# Mutating a nanobody against a DUF3127 domain-containing protein

The target is a DUF3127 domain-containing protein, of which the sequence here may represent one domain. The site is a largely hydrophobic surface of strands and nearby loops, and the binder is a nanobody, numbered sequentially along its chain.

Target: MKTIILRVKKCGVMTTVQSEKSENGMLNKRTLVLQELGGKYENSYVVTTLGNLATIEFAEGELVIANLRFQTREYNGQAFMDVIANEICKIKD

Starting nanobody: EVQLVESGGGLVQAGESLRLSCAASGSTGPILLMGWYRQPPGKQREGVAAIIISGKTFYAESVKGRFAISKANAKNTVYLQMNSLRPEDTAVYYCKVLERERLYWGQGTQVTVSS

Predicted starting complex, target first:
């Protein structure tokens, strides 16, 4: 788990999914595209925010500091990478 | 153009404390983030602590409760108070600064914790 400085490339819309672990069975979810600083060839990530973090909207080009958790899951015999923001904060107000 | 000067490293025994300082000079705009990375012997650099312009702080899990980051805004200086030091804290510690949209790095200061 690393704290990384990233630029928002895209901010997806918030959706709501069913989840057994959420208080009312529903979980807010938002997908972001975030990129490390330094240019167009730097590492980029499709990052999921969940719950209260998913309610935060970001402008394209904004700088954030984020703490990312990287995990894999399998579905129908295929492996996928999930990148979850444990923390994410706008560097500027 | 931002220049960073780290100080405060050294050799200490386990359980002791050190305070690192990093002074930034040559900035022409606001410093948005100041922080510390470390490189243990034979390992990759890892983030230790950061403080952003709002004053919010971030820590690696391995140092929470032992290390405290702070800054003196008027001096563009960031501090890392390192308490309850352990041998695994032995590393070269690098200052990191984000000015505008550019990252700057210090040359590093050695911290060695003997058992």
């Amino acid at each position: 788990m690393k704290t990384i400085i990233l630029r928002v490339k895209k901010c997806g819309v918030m959706t709501t999914v069913q989840s057994e672990k959420s208080e009312n069975g529903m979980l807010n979810k938002r997908t972001l595209v975030l990129q490390e600083l330094g240019g167009k060839y730097e590492n980029s990530y499709v990052v999921t925010t969940l719950g209260n973090l998913a309610t935060i909207e970001f402008a394209e080009g904004e700088l954030v500091i984020a703490n990312l958790r990287f995990q894999t899951r399998e579905y129908n015999g295929q492996a996928f990478m999930d990148v979850i923001a444990n923390e994410i904060c706008k560097i500027k107000d | 153009e931002v220049q960073l000067v780290e100080s405060g490293g050294g050799l200490v025994q386990a359980g002791e404390s050190l305070r690192l300082s990093c002074a930034a000079s040559g900035s022409t705009g606001p410093i948005l983030l100041m922080g510390w990375y470390r490189q243990p012997p034979g390992k990759q650099r890892e983030g230790v602590a950061a403080i952003i312009i709002s004053g919010k702080t971030f820590y690696a899990e391995s140092v929470k409760g032992r290390f405290a980051i702070s800054k003196a805004n008027a001096k563009n200086t960031v501090y890392l108070q390192m308490n309850s030091l352990r041998p695994e804290d032995t590393a070269v510690y690098y200052c990191k600064v984000l000015e505008r949209e550019r990252l700057y790095w210090g040359q590093g200061t050695q911290v060695t914790v003997s058992s």

The target's strands present nonpolar residues such as Ile5, Leu63, Ile65 and Cys89 alongside the polar Thr3, Arg7, Asn67 and Glu87. Its loops add Leu37, Ile91 and Lys92.

Initially, the nanobody's CDR1 rests Leu32 on target Lys92 and Leu33 on Ile5. In CDR2, Phe58 covers target Ile65 and Cys89. In CDR3, Leu98 meets target Leu63 and Ile91, Leu103 meets Leu37, and Glu101 forms a salt bridge with Arg7.

All structures and binding effects here are computed rather than measured. Each mutant is made from, and compared with, the best design so far, called the incumbent. All mutations are in the nanobody.

## L33V and A50M

Modeling suggests that, with L33V and A50M, the binder gains affinity for the target. In CDR1, Val33 keeps leucine's contact with target Ile5 and adds Ile91. In CDR2, Ala50 only grazes target Ile65, whereas Met50 lies against both Ile65 and Thr3. The long, flexible side chain plausibly fills space that alanine leaves empty, although either mutation could contribute. This mutant becomes the incumbent.

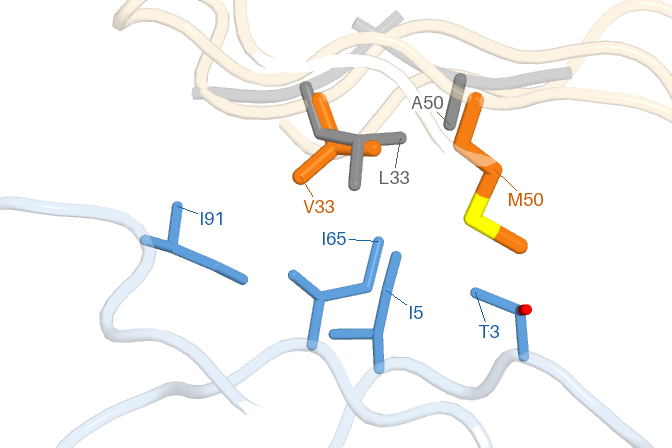
L33V and A50M beside target Thr3, Ile5, Ile65 and Ile91, with old side chains gray, new ones orange and target residues blue. Dashes in these pictures mark polar contacts in a single prediction; some don't hold up in repeat predictions, and the text doesn't count them.

## L32V and L98F

Carrying L32V and L98F, the modeled complex appears far less stable than the incumbent's. Leu32 lies against target Ile91 and Lys92, but the shorter valine only brushes Ile91. Phe98 extends leucine's contact with target Ile5 to Leu37 and Leu63, so touching more residues is no guarantee of a better fit. Neither mutation is kept.

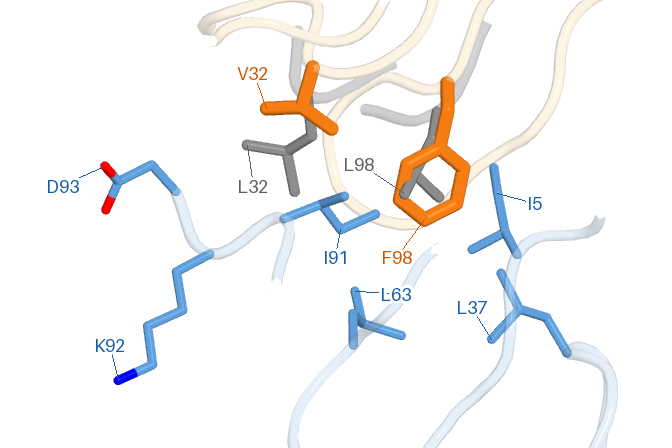
L32V and L98F with target Ile5, Leu37, Leu63, Ile91 and Lys92.

## F58Y and R100K

If F58Y and R100K are made, the mutant is predicted to roughly match the incumbent as a binder. Tyr58 retains phenylalanine's contacts with target Thr3 and Ile65 but loses Glu87. In CDR3, Lys100 skims target Leu63 just as arginine does. Both exchanges are conservative, preserving a ring and a positive charge, and the incumbent stays.

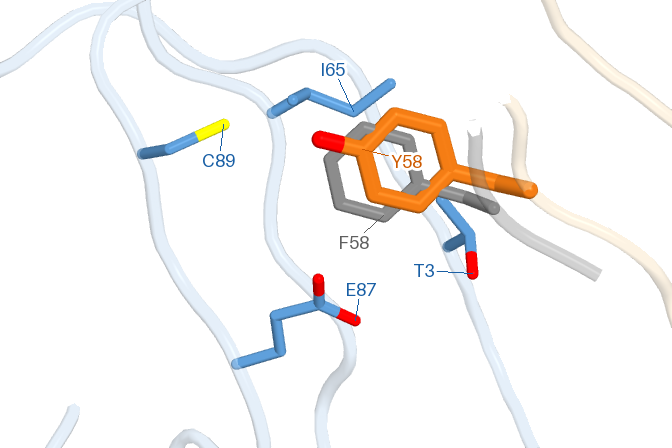
F58Y with target Thr3, Ile65, Glu87 and Cys89.

## K96T and L98F

Seemingly, the K96T and L98F mutant has lower predicted affinity than the incumbent. Thr96 gives up lysine's marginal contact with target Ile5, and Phe98 again spreads from Ile5 to Leu37 and Leu63. The pose shifts, and the binder's Lys56 meets target Cys89. Both mutants containing Phe98 have fallen short, hinting that a rigid ring fits poorly here. The pair is dropped.

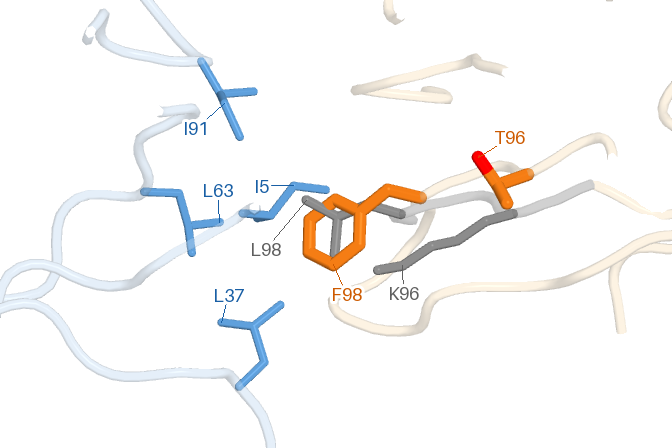
K96T and L98F with target Ile5, Leu37, Leu63 and Ile91.

## L32I and L103D

L32I and L103D are expected to leave the complex about as stable as before. Ile32 holds target Ile91 but releases Lys92, while the binder's Ile52 gains Ile91. Asp103 abandons leucine's contact with target Leu37. That hydrophobic contact therefore seems dispensable, at least in this combination. The incumbent is unchanged.

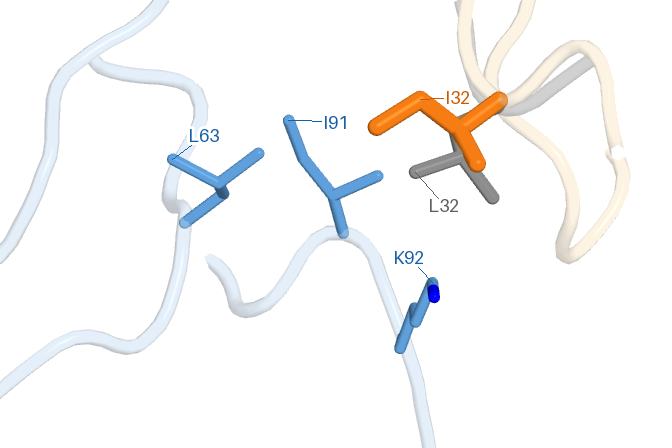
L32I with target Leu63, Ile91 and Lys92.

## L32V and I53F

With L32V and I53F, predicted binding weakens. This time Val32 preserves contact with both target Ile91 and Lys92. In CDR2, Phe53 only grazes target Ile91, as isoleucine does, and the binder's Glu101 gains Leu63. These contacts do not explain the decline, and both mutations are discarded.

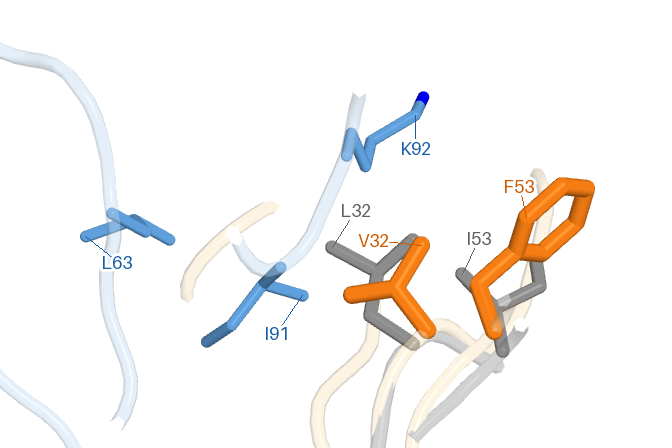
L32V and I53F with target Leu63, Ile91 and Lys92.

## L98P and L103F

Modeling suggests that, with L98P and L103F, the binder loses much of its affinity. Pro98 still meets target Ile5, and Phe103 adds Ile5 to the existing Leu37 contact. Elsewhere, the binder's Glu101 forms a backbone hydrogen bond with target Gly38 and its Ile52 gains Ile91, while its Leu32 leaves Lys92. Proline restricts the backbone and phenylalanine adds bulk, so either might distort CDR3. Neither is kept.

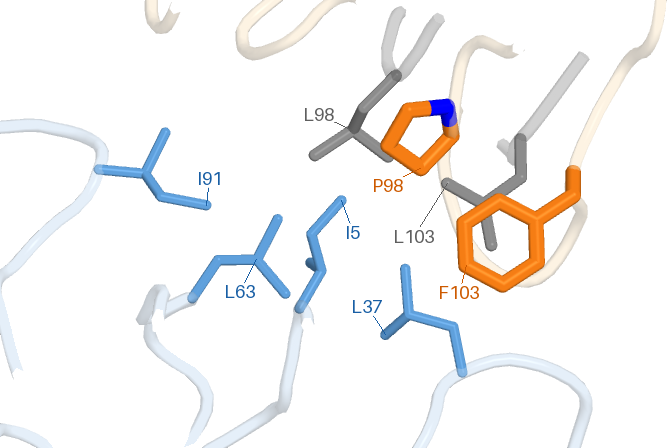
L98P and L103F with target Ile5, Leu37, Leu63 and Ile91.

## I52E and L103I

Carrying I52E and L103I, the modeled complex appears far less stable. In the incumbent, Ile52 of CDR2 rests on target Ile65 and Leu103 on Leu37. The mutant has no reliable pose from which to read new contacts. A carboxylate on a hydrophobic surface is a likely cause, since burying charge is costly, but Ile103 may share responsibility. The incumbent remains.

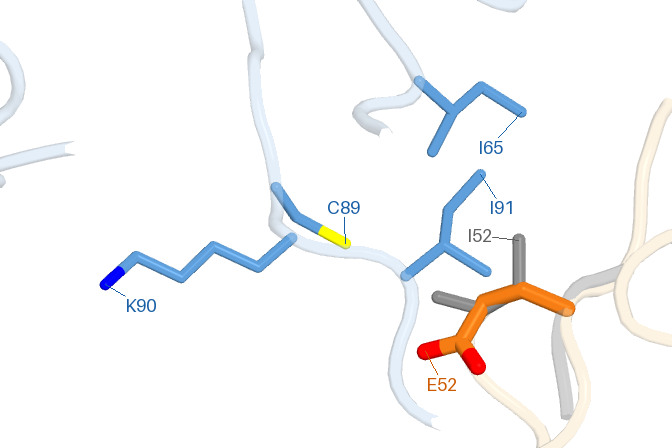
I52E with target Ile65, Cys89, Lys90 and Ile91.

## I52V and E101Y

If I52V and E101Y are made, the incumbent is predicted to remain much the better binder. Val52 preserves the contact with target Ile65. Tyr101 lies against target Arg7 and Leu63, but a neutral ring cannot reproduce glutamate's salt bridge to Arg7. Losing that charge pair is the most apparent explanation, though the smaller residue at 52 may also matter.

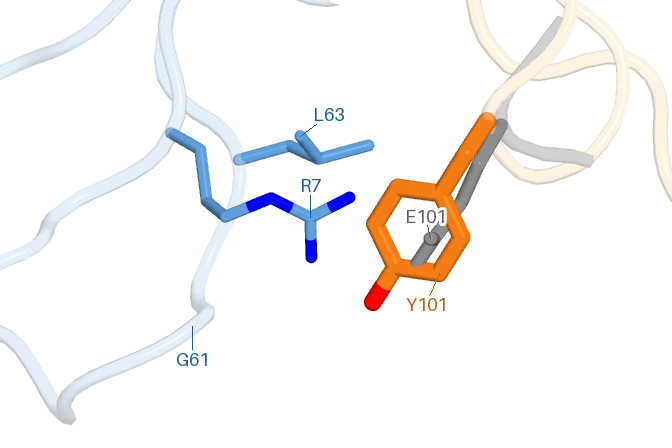
E101Y with target Arg7, Gly61 and Leu63.

## M50A and L103G

Seemingly, the M50A and L103G mutant has far lower predicted affinity. Returning to Ala50 removes the contact with target Thr3 and leaves only a glancing one with Ile65. Gly103 loses target Leu37. Because Asp103 lost the same contact with little apparent cost, suspicion falls on position 50, although glycine could also loosen CDR3. Both mutations are dropped.

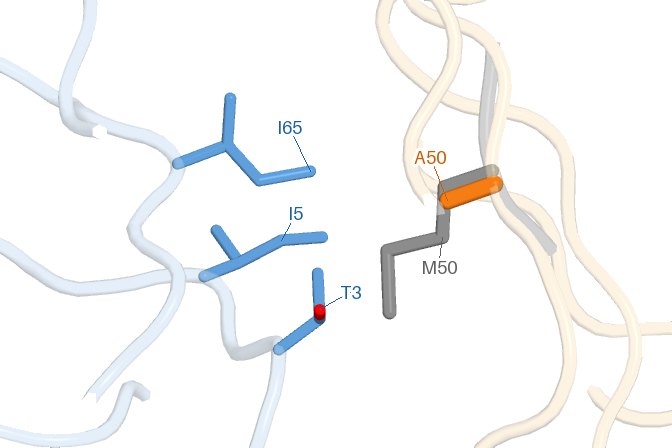
M50A with target Thr3, Ile5 and Ile65.

## E101P and L103I

E101P and L103I are expected to weaken the complex greatly. No dependable pose emerges. Proline removes the charge that pairs with target Arg7 and constrains the loop, while isoleucine adds branching near the backbone at the position facing Leu37. Ile103 has appeared in both this and an earlier poorly placed mutant, so proline cannot be blamed alone. The incumbent stands.

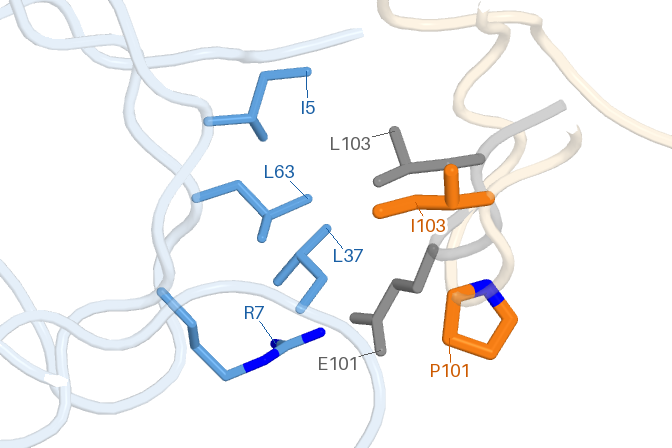
E101P and L103I with target Ile5, Arg7, Leu37 and Leu63.

## L32F and E101L

With L32F and E101L, predicted binding weakens sharply. The mutant cannot be placed with confidence, so whether Phe32 keeps leucine's contacts with target Ile91 and Lys92 is unknown. Leu101 has no charge to offer target Arg7, which again suggests that the salt bridge matters. Neither mutation is retained.

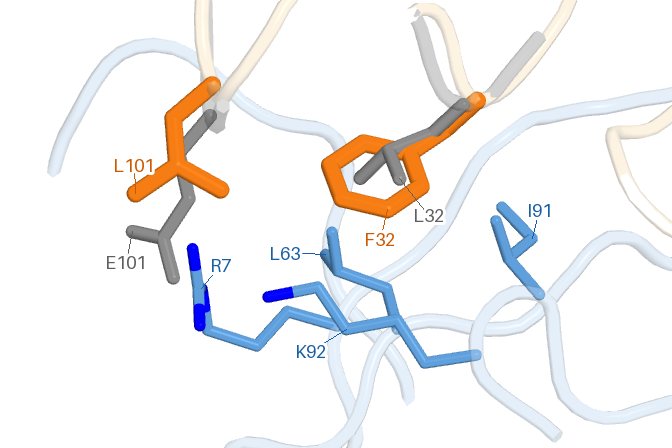
L32F and E101L with target Arg7, Leu63, Ile91 and Lys92.

## L32Y and F58M

Modeling suggests that, with L32Y and F58M, the binder gains affinity. Tyr32 keeps the contacts with target Ile91 and Lys92. Met58 retains target Thr3, Ile65 and Glu87 and extends to Ala66 and Asn67. Its neighbors also engage further: Met50 with target Ile4, Ile52 with Ile91 and Lys56 with Cys89. A flexible methionine may let CDR2 settle closer to the strands, though Tyr32 could contribute too. This mutant becomes the incumbent.

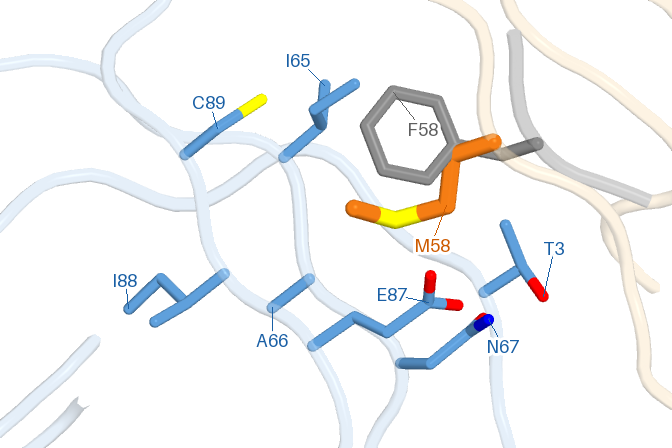
F58M with target Thr3, Ile65, Ala66, Asn67, Glu87, Ile88 and Cys89.

## M50L and I52L

Carrying M50L and I52L, the modeled complex appears far less stable than the incumbent's. Leu50 keeps target Thr3 and Ile65 but loses Ile4 and Ile5, and Leu52 keeps Ile65 but loses Ile91. The binder's Tyr37 gains a hydrogen bond to the backbone of target Thr3, and its Leu98 gains Ile91. Meanwhile, its Glu61 leaves target Met1 and its Lys64 loses a salt bridge with Glu87. Both mutations preserve hydrophobicity, so side-chain shape probably matters here. They are not kept.

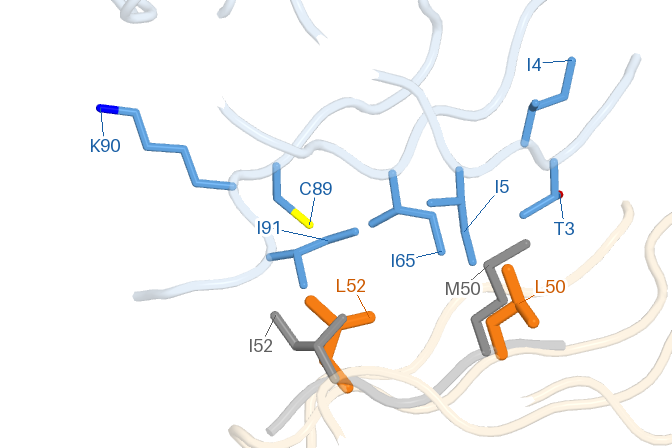
M50L and I52L with target Thr3, Ile4, Ile5, Ile65, Cys89 and Ile91.

## Y32N and K56Y

If Y32N and K56Y are made, the mutant is predicted to outperform the incumbent. Lys56 rests on target Cys89, whereas Tyr56 also covers Ile65 and hydrogen bonds to Glu87. Tyrosine's nonpolar ring and polar tip plausibly suit this mixed surface. Asn32 keeps target Ile91 but releases Lys92.

The predicted gain, which belongs to the pair, comes despite losing the contact from binder Glu61 to target Met1 and the salt bridges from binder Lys64 to Glu87 and binder Glu101 to Lys92. Both mutations enter the incumbent.

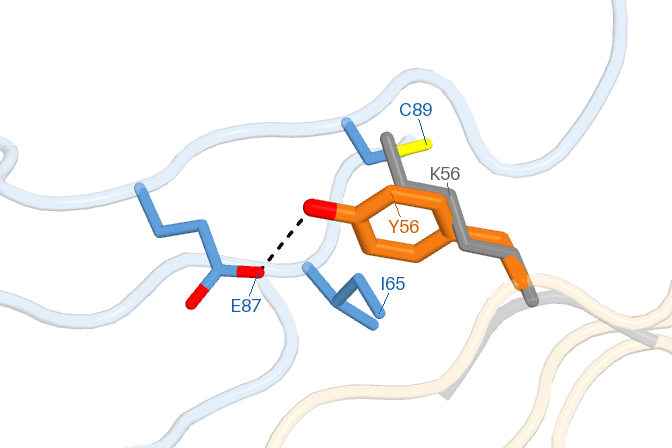
K56Y with target Ile65, Glu87 and Cys89.

## M58S and L103K

Seemingly, the M58S and L103K mutant has much lower predicted affinity, and its pose is uncertain. In the incumbent, Met58 spans target Thr3, Ile65, Ala66, Asn67, Glu87 and Ile88, an area that a small, polar serine is unlikely to cover. Lys103 also introduces a positive charge where leucine meets target Leu37. The pair is discarded.

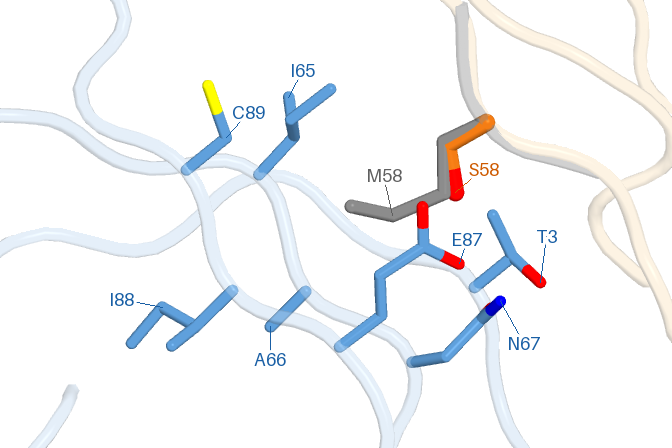
M58S, overlaid on the incumbent's pose, with target Thr3, Ile65, Ala66, Asn67, Glu87 and Ile88.

## V33W and E101D

V33W and E101D are expected to weaken the complex severely. Again no trustworthy pose is found. Val33 sits among target Ile5, Ile65 and Ile91, where tryptophan may be too large. Asp101 keeps the negative charge but is shorter than the glutamate that bridges to target Arg7 and leans on Leu63. Either change could account for the result, and neither is kept.

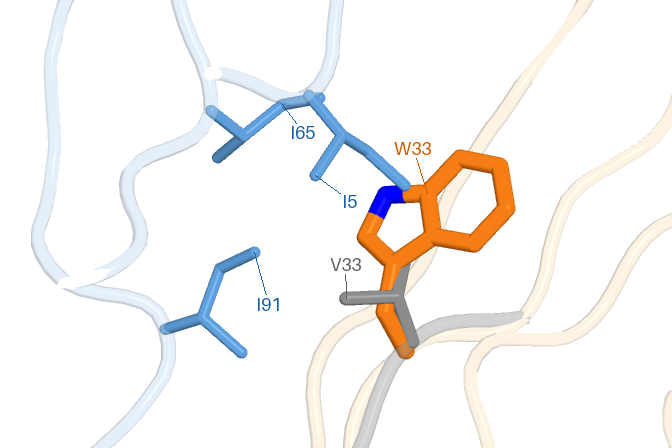
V33W with target Ile5, Ile65 and Ile91.

## M50A and M58F

With M50A and M58F, which restore the starting residues, predicted binding weakens greatly. Ala50 loses target Thr3, Ile4 and Ile5 and scarcely reaches Ile65. Phe58 keeps most of methionine's partners, exchanging target Ile88 for Cys89. The binder's Val33 and Tyr56 both lose target Ile65, and its Tyr59 loses a backbone hydrogen bond to Asn67. The methionines thus appear to support the packing around them, and both stay.

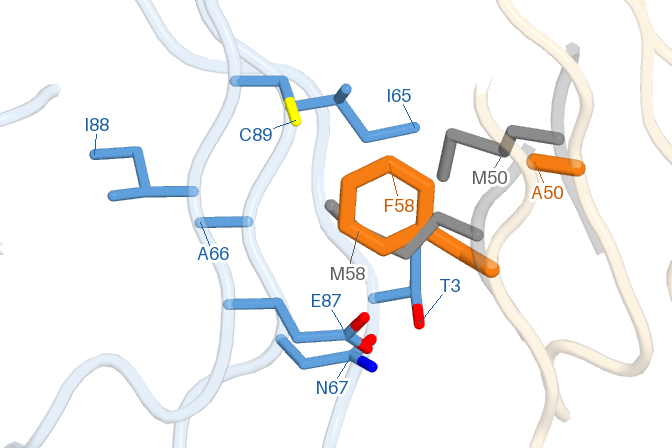
M50A and M58F with target Thr3, Ile65, Ala66, Asn67, Glu87, Ile88 and Cys89.

## Y56T and T57I

Modeling suggests that, with Y56T and T57I, the binder loses affinity. Thr56 still touches target Cys89 but loses Ile65 and the hydrogen bond to Glu87. Ile57 gives up threonine's faint contact with Glu87. The binder's Lys64 regains its salt bridge to that residue, while its Met58 leaves target Ile88. The result is consistent with tyrosine's reach being useful at 56, and the incumbent stays.

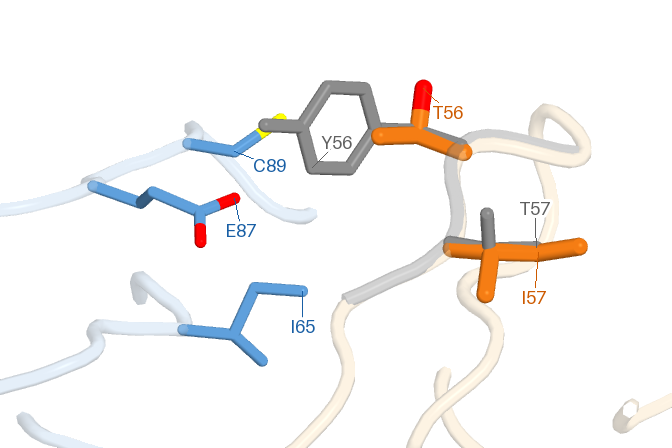
Y56T and T57I with target Ile65, Glu87 and Cys89.

## The resulting design

The best design carries L32N, L33V, A50M, K56Y and F58M. It is predicted to bind far better than the starting nanobody, and its interface is modeled with confidence.

Final nanobody: EVQLVESGGGLVQAGESLRLSCAASGSTGPINVMGWYRQPPGKQREGVAMIIISGYTMYAESVKGRFAISKANAKNTVYLQMNSLRPEDTAVYYCKVLERERLYWGQGTQVTVSS

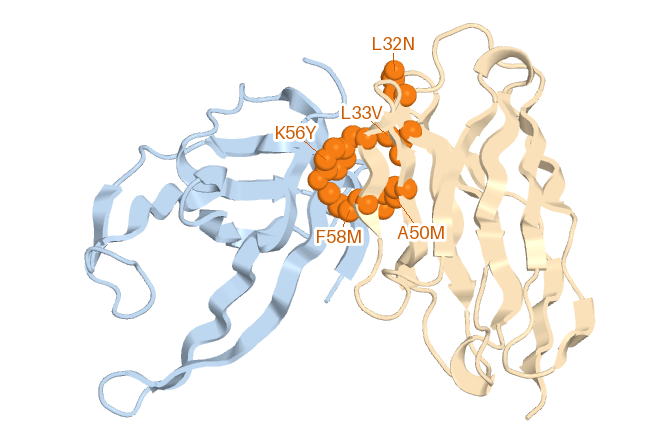
The final complex, with the target pale blue, the binder pale orange and side chains that differ from the start as orange spheres.

## What the target wants from a binder

The predictions favor close hydrophobic packing around target Ile5, Ile65 and Ile91, with polar contacts alongside. Because mutations came in pairs, each positional preference is an inference.

CDR2 carries much of the interface. The predictions favor long, flexible methionines at binder positions 50 and 58, the first over target Thr3, Ile4, Ile5 and Ile65, and the second reaching toward Asn67 and Ile88. They also favor isoleucine at 52, against target Ile65 and Ile91, and tyrosine at 56, covering Cys89 and hydrogen bonding to Glu87. The binder's Tyr59 adds a backbone hydrogen bond to target Asn67.

In CDR1, a compact valine suits position 33, while position 32 accepts varied chemistry, including asparagine beside target Ile91. In CDR3, the predictions favor leucine at 98, on target Ile5, and glutamate at 101, paired with Arg7; every mutant that replaces this glutamate fares far worse. Leu103 covers target Leu37, though that contact seems less essential.

The predictions argue against small residues at 50 or 58, charge at 52, bulk at 33, and phenylalanine or proline at 98. Even exchanges among similar hydrophobic residues at 50 and 52 call for caution, since this surface appears to select for shape as well as chemistry.